A histidine on a helix, able to give or take a hydrogen bond, is the most distinctive residue in this patch of the target, a Mycobacterium protein containing an antitoxin Xre/MbcA/ParS-like toxin-binding domain.

Target: MGAAASQGGRVNLLGPGKQQIFDLAKQKMGDQVYQWLVTPQPQWEGMHNATPHGLLESGCPACLNAVLEQVEGMPDGD

Starting nanobody: QVQLQESGGGLVQAGGSLRLSCAASGQTSSIDVTGWFRQAPGKEREFVALIHFAEDVIYYADSVQGRFTISRDNAETTVYLQMNSLKPEDTAVYYCAARPRSHNRFSNDWPYWGQGTQVTVSS

In silico complex, binder last:
């Protein structure tokens, strides 16, 4: 990802890859994205430690889409 | 309540190394993430690194990747930032920050901050 994260940016026919999702989140949250990555989310309980980090690193396209949906729902420019 | 105290800053020549420490006191068992930030004069504070204790997840800003290493002691009360291959661009006041356990959705705040330690890298 934008920091020490491993590469995973293969072409995603259903949407952007994890780096693109991270970039969008950073645009919306600034440096708070790093805390968000490690903050459990109730709607993901039972999935990859329920964190954006866990879902983005899972190799699971549905998990990436779930994170993308949350990021797209965030207020712009915060 | 958690209190954080940075130490280890100083003056160093480019290419040199420093190790910063962030000692936590108070209700330290409530902390699950510690991070390092820095602020150069006239610039916005920027993220440097974080460590999530329970998951052993570590993130670095791109500008420090491969040069800086975040770690913690066995008692989990002190977090370190080993800074190698220092550049003049690394000159800043370095702050540690901590987040308590059990943050909910949309809670991205860092509620606990240290006072900062100056790092100056001369060319």
């Amino acid at each position: 990802m934008g920091a020490a994260a491993s590469q995973g940016g293969r072409v995603n026919l259903l949407g952007p890859g994890k780096q693109q999702i991270f970039d969008l989140a950073k645009q919306k949250m600034g440096d708070q994205v790093y805390q968000w990555l490690v903050t459990p989310q109730p709607q993901w309980e039972g999935m990859h430690n329920a964190t954006p980090h866990g879902l983005l690193e899972s190799g699971c396209p549905a998990c990436l889409n779930a994170v993308l949906e949350q990021v797209e729902g965030m207020p712009d420019g915060d | 309540q958690v209190q954080l105290q940075e130490s280890g800053g100083g003056l160093v020549q480019a290419g040199g190394s420093l190790r910063l420490s962030c000692a936590a006191s108070g209700q330290t068992s409530s902390i699950d993430v510690t991070g390092w930030f820095r602020q150069a004069p006239g610039k916005e504070r920027e993220f440097v690194a974080l460590i999530h204790f329970a998951e052993d997840v570590i993130y670095y800003a791109d500008s420090v990747q491969g040069r800086f290493t975040i770690s913690r002691d066995n008692a989990e009360t002190t977090v370190y930032l080993q800074m190698n291959s220092l550049k003049p661009e690394d000159t800043a006041v370095y702050y540690c920050a901590a987040r308590p356990r059990s943050h909910n959705r949309f809670s991205n705040d860092w509620p606990y901050w240290g006072q900062g330690t100056q790092v100056t890298v001369s060319s």

Residues are numbered sequentially along each chain, not by an antibody scheme. All structures and binding effects here come from computation, not experiment. Every change is to the nanobody, and each variant is made from and compared with the running best. At first that is the starting design, which has no reliable modelled pose.

## Positions 52, 99 and 108

Problem: What follows from H52->F in CDR2 with R99->L and N108->R in CDR3?

Solution: Predicted binding is essentially unchanged. Adding hydrophobic side chains and relocating a positive charge yields no dependable pose, and the starting design stays the running best.

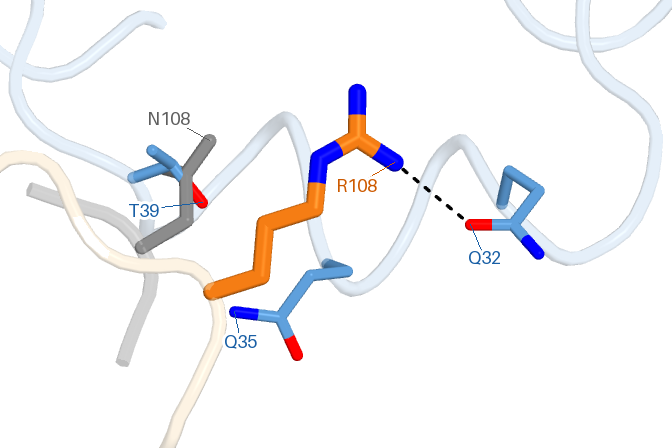
N108->R with target Q32, Q35 and T39, showing the old side chain in gray, the new in orange and target residues in blue. Here and below, any dashes link polar atoms that lie close in one sampled model; the text follows the consensus of the predictions, so the two can differ.

## Positions 55, 109 and 110

Problem: How does E55->R in CDR2 fare with D109->T and W110->T in CDR3?

Solution: The variant ranks worse. It loses two acids and an aromatic ring, but without a settled pose the cause is unclear.

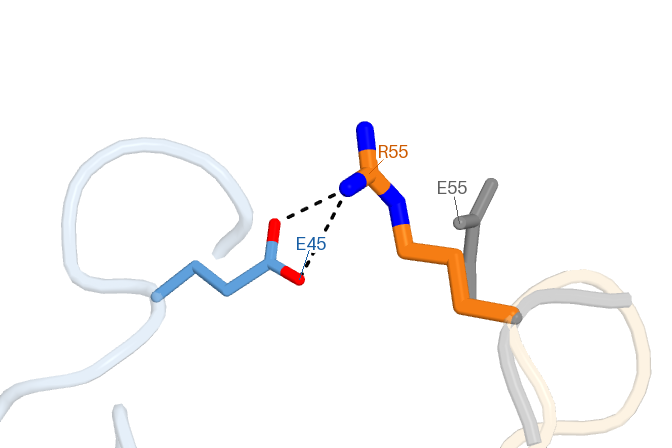
E55->R with target E45.

## An indole at 59

Problem: What does Y59->W do in CDR2?

Solution: It is predicted to diminish binding. Tryptophan is bulkier and lacks tyrosine's hydroxyl, though no trustworthy contacts show which difference matters.

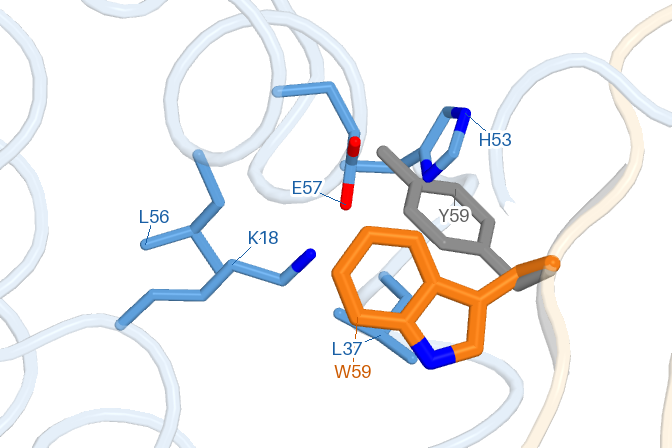
Y59->W with target L37, H53 and E57.

## Positions 57, 104 and 108

Problem: What comes of V57->T in CDR2 with N104->L and N108->R in CDR3?

Solution: Predicted affinity decreases. Both asparagine amides go and position 57 gains a hydroxyl, while the placement remains uncertain.

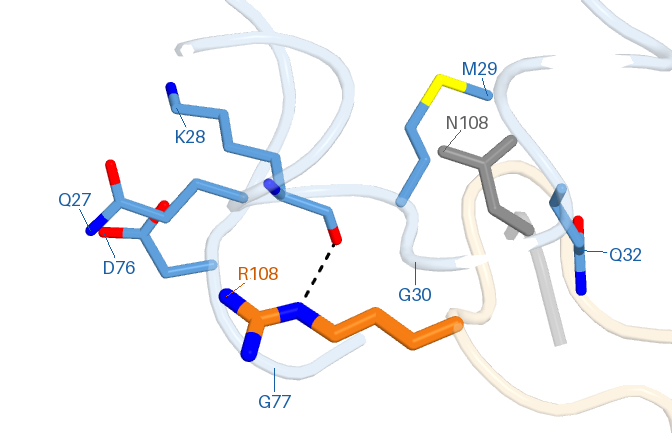
N108->R with target K28, Q32 and D76.

## An amide at 110

Problem: How does W110->N in CDR3 perform alone?

Solution: It underperforms in silico. No firm pose emerges, but both variants that remove this tryptophan fall behind, suggesting that its large ring is useful.

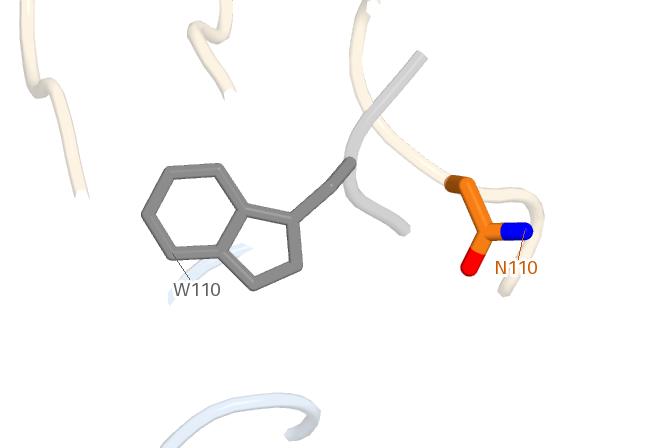
W110->N, with no target residue close enough to draw.

## Positions 107 and 108

Problem: What is the effect of S107->F and N108->T in CDR3?

Solution: Predicted binding is reduced. An added ring beside a branched side chain could reshape the loop, but the model is too uncertain to tell.

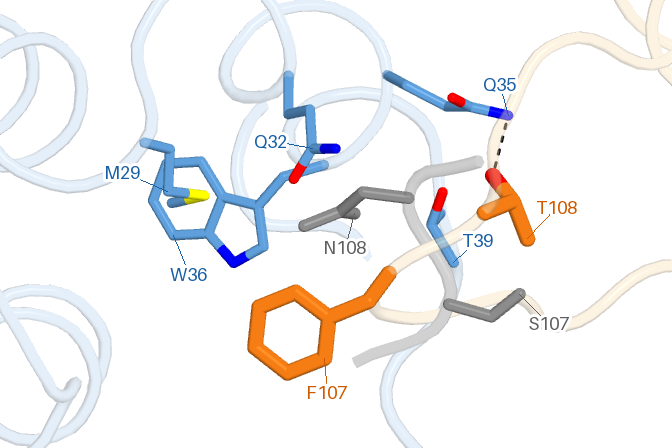
S107->F and N108->T with target Q32, Q35 and W36.

## A charge at 50

Problem: What happens with L50->R in CDR2?

Solution: This variant ranks worse. Arginine puts a long, charged side chain where a hydrophobic one may fit more easily, though neither version docks convincingly.

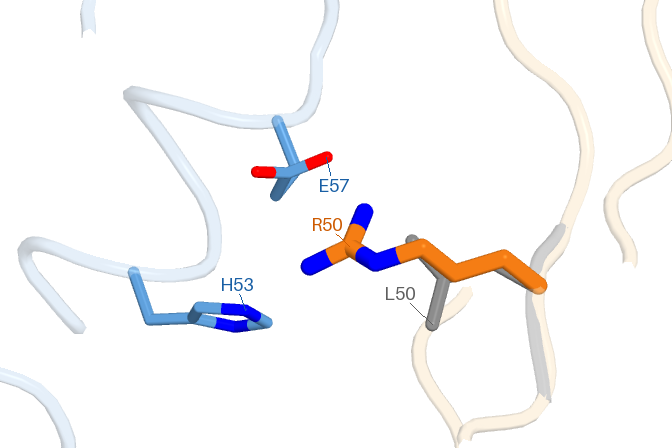
L50->R with target H53 and E57.

## A charge at 103

Problem: How does H103->R in CDR3 compare?

Solution: It ranks about level with the running best. The longer, positive side chain gains no identifiable partner and is not kept.

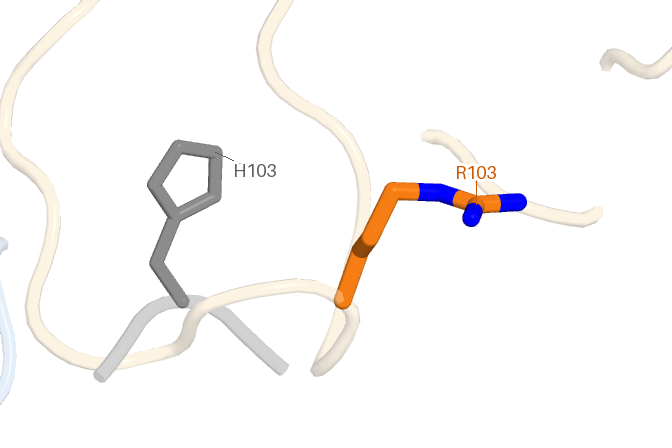
H103->R, with no target residue in drawing range.

## Positions 57, 99 and 108

Problem: What results from V57->T in CDR2 with R99->L and N108->R in CDR3?

Solution: Predicted affinity holds roughly steady. As before, moving the arginine from 99 to 108 leaves the pose unresolved, and the changes are dropped.

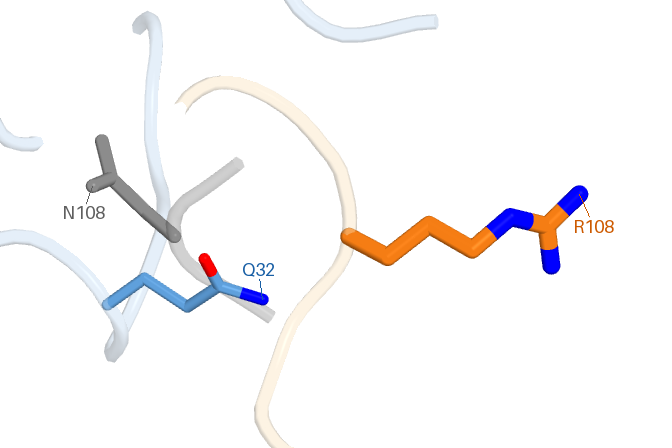
N108->R with target Q32.

## Positions 57, 59 and 99

Problem: How do V57->D and Y59->H in CDR2 combine with R99->T in CDR3?

Solution: Together they underperform in silico. CDR2 becomes more polar and CDR3 loses a charge, but no reliable contacts separate these effects.

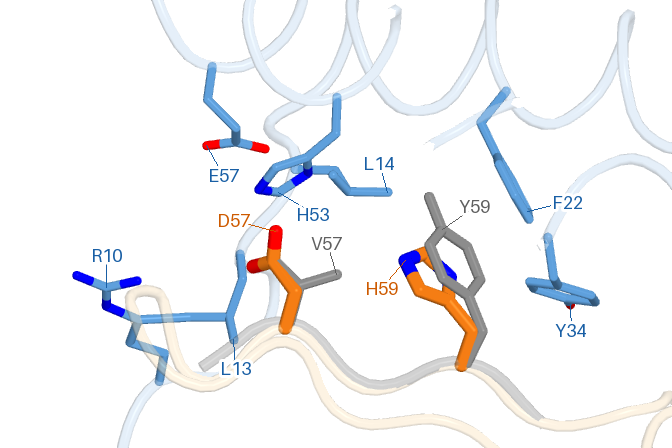
V57->D and Y59->H with target F22, Y34 and H53.

## An amide at 59

Problem: What does Y59->N do in CDR2?

Solution: Predicted affinity decreases. The pose is still undefined, but with larger and smaller replacements both trailing, tyrosine seems well suited here.

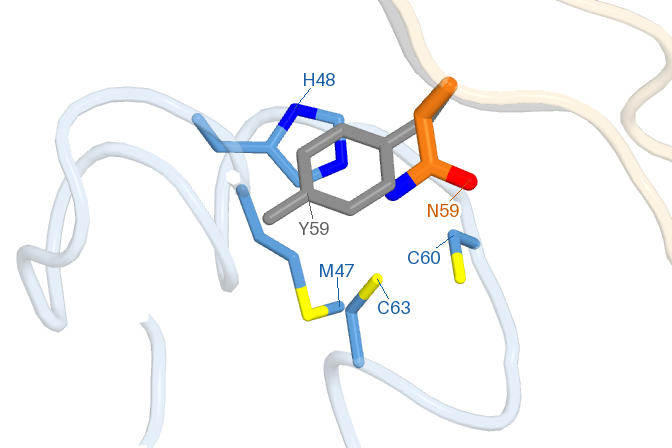
Y59->N with target M47 and H48.

## Positions 57, 103 and 105

Problem: What follows from V57->Q in CDR2 with H103->E and R105->M in CDR3?

Solution: The set is predicted to diminish binding. CDR3 grows more negative, but no dependable contacts explain the result. The starting design remains the running best.

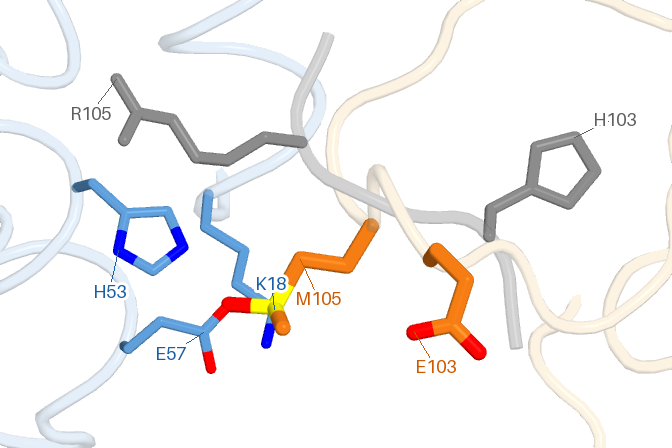
H103->E and R105->M with target K18, H53 and E57.

## Positions 32 and 52

Problem: How does D32->Y in CDR1 fare with H52->V in CDR2?

Solution: Predicted binding is improved, and this becomes the running best. A defined pose appears where there was none. Binder Y32 rests against target V38, N49 and T51 and hydrogen-bonds to T51, while binder V52 sits against target H53. Tyrosine plausibly suits this mixed surface by offering both a ring and a hydroxyl, and valine offers compact packing. Neither change is tested alone, so the credit is shared.

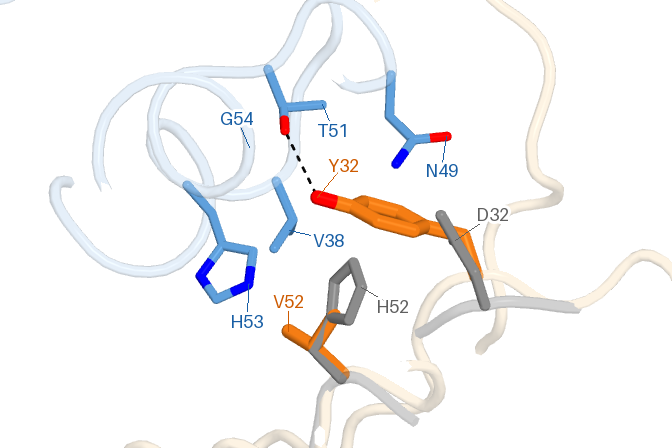
D32->Y and H52->V with target V38, N49, T51 and H53.

## Positions 32, 33 and 106

Problem: What comes of Y32->F and V33->P in CDR1 with F106->L in CDR3?

Solution: Predicted affinity decreases sharply, and the variant is discarded. The defined pose is lost. Previously, binder Y32 hydrogen-bonded to target T51, binder V33 touched target V38, and binder F106 lay across target P40, Q41, P42 and E45. The missing hydroxyl, proline's backbone constraint or the lost ring at 106 could each contribute.

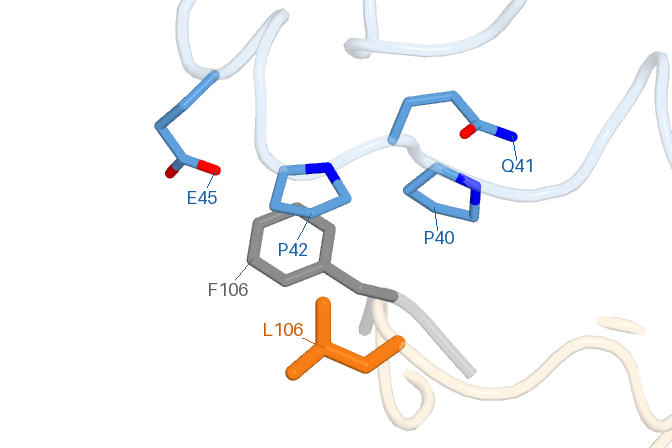
F106->L with target P40, Q41, P42 and E45.

## Positions 52, 102 and 105

Problem: What is the effect of V52->A in CDR2 with S102->T and R105->S in CDR3?

Solution: The variant ranks worse and is set aside. The pose moves, and binder position 52 trades target H53 for V38. Binder positions 102 and 105 had only grazed target P40; now 102 has no lasting contact and 105 brushes T39.

Binder F47 and Y59 reach target D31 and V38 respectively, and binder W110 hydrogen-bonds to target Q35. These gains apparently do not offset the losses, which include binder Y32's packing on target V38 and N49 and its bond to T51.

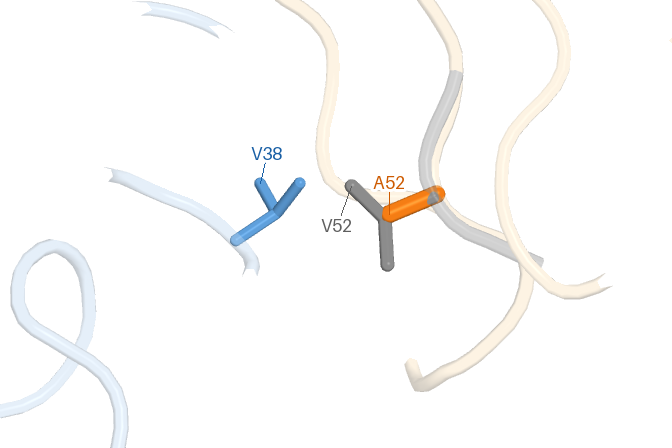
V52->A with target V38.

## A shorter acid at 55

Problem: What does E55->D do in CDR2?

Solution: It is predicted to boost binding and is carried forward. Both acids hydrogen-bond to target H53, but aspartate also lies near target E57, a like charge that would normally repel it. A shorter side chain may lose less freedom on binding, yet the contacts themselves do not account for the gain.

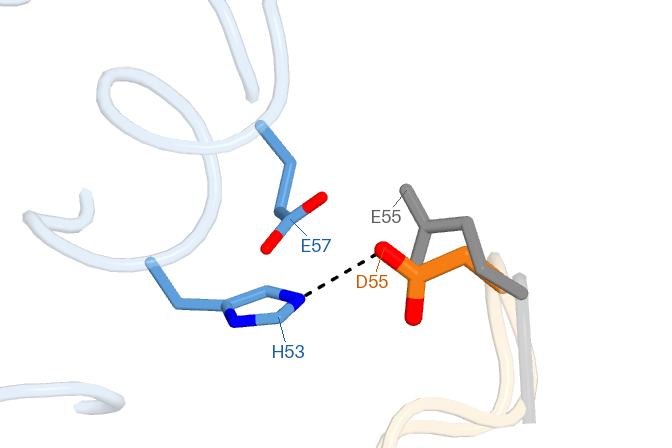
E55->D with target H53 and E57.

## Positions 99, 106 and 108

Problem: How do R99->L, F106->Y and N108->D perform together in CDR3?

Solution: They outperform the running best in silico and are kept. All of them loosen their own contacts as the pose shifts. Binder position 99 gives up packing on target P40, and 108 its hydrogen bond to target T39; both now just skim Q35. Binder position 106 leaves target P40, Q41 and P42 and finds no steady partner.

Binder Y32 exchanges its earlier contacts with target V38, N49 and T51 for packing on P40 and a hydrogen bond to the V38 backbone. The backbone of binder F47 hydrogen-bonds to target D31. The gain probably reflects this reseating, and no single change can claim it.

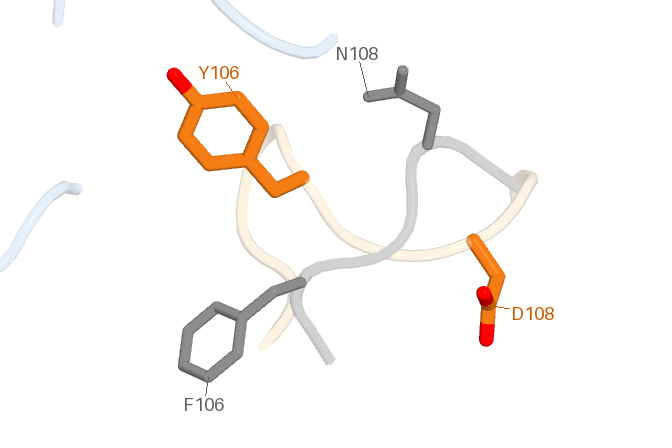
F106->Y and N108->D, with no target residue near enough to draw.

## What the predictions favor

The best design carries D32->Y, H52->V, E55->D, R99->L, F106->Y and N108->D. It ranks far better than the start, with moderate confidence in its modelled interface.

Final nanobody: QVQLQESGGGLVQAGGSLRLSCAASGQTSSIYVTGWFRQAPGKEREFVALIVFADDVIYYADSVQGRFTISRDNAETTVYLQMNSLKPEDTAVYYCAALPRSHNRYSDDWPYWGQGTQVTVSS

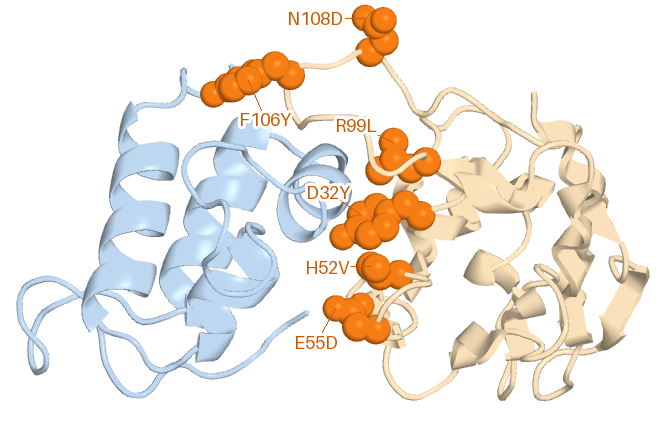
The final complex, with the target pale blue, the binder pale orange and changed side chains as orange spheres.

The predictions favor aromatic and aliphatic packing on the target's helices, edged with hydrogen bonds. Binder Y59 is central, touching target M1, Y34, L37, V38 and H53 and hydrogen-bonding to H53. Hydrophobic side chains flank it: binder L50 meets target Y34 and V38, binder V52 meets V38, and binder V57 meets H53.

Rings also hold the edges. Binder Y32 bonds to the target V38 backbone and packs against P40, framework F47 covers target D31 and Y34, and binder W110 both packs against and bonds to target Q35. Aspartate is preferred to glutamate at binder position 55, though it is not among the final main contacts.

The predictions disfavor arginine at binder position 50, tryptophan or asparagine at 59, and asparagine at 110, each tested alone in the starting design. Above all, they argue against combining Y32->F, V33->P and F106->L.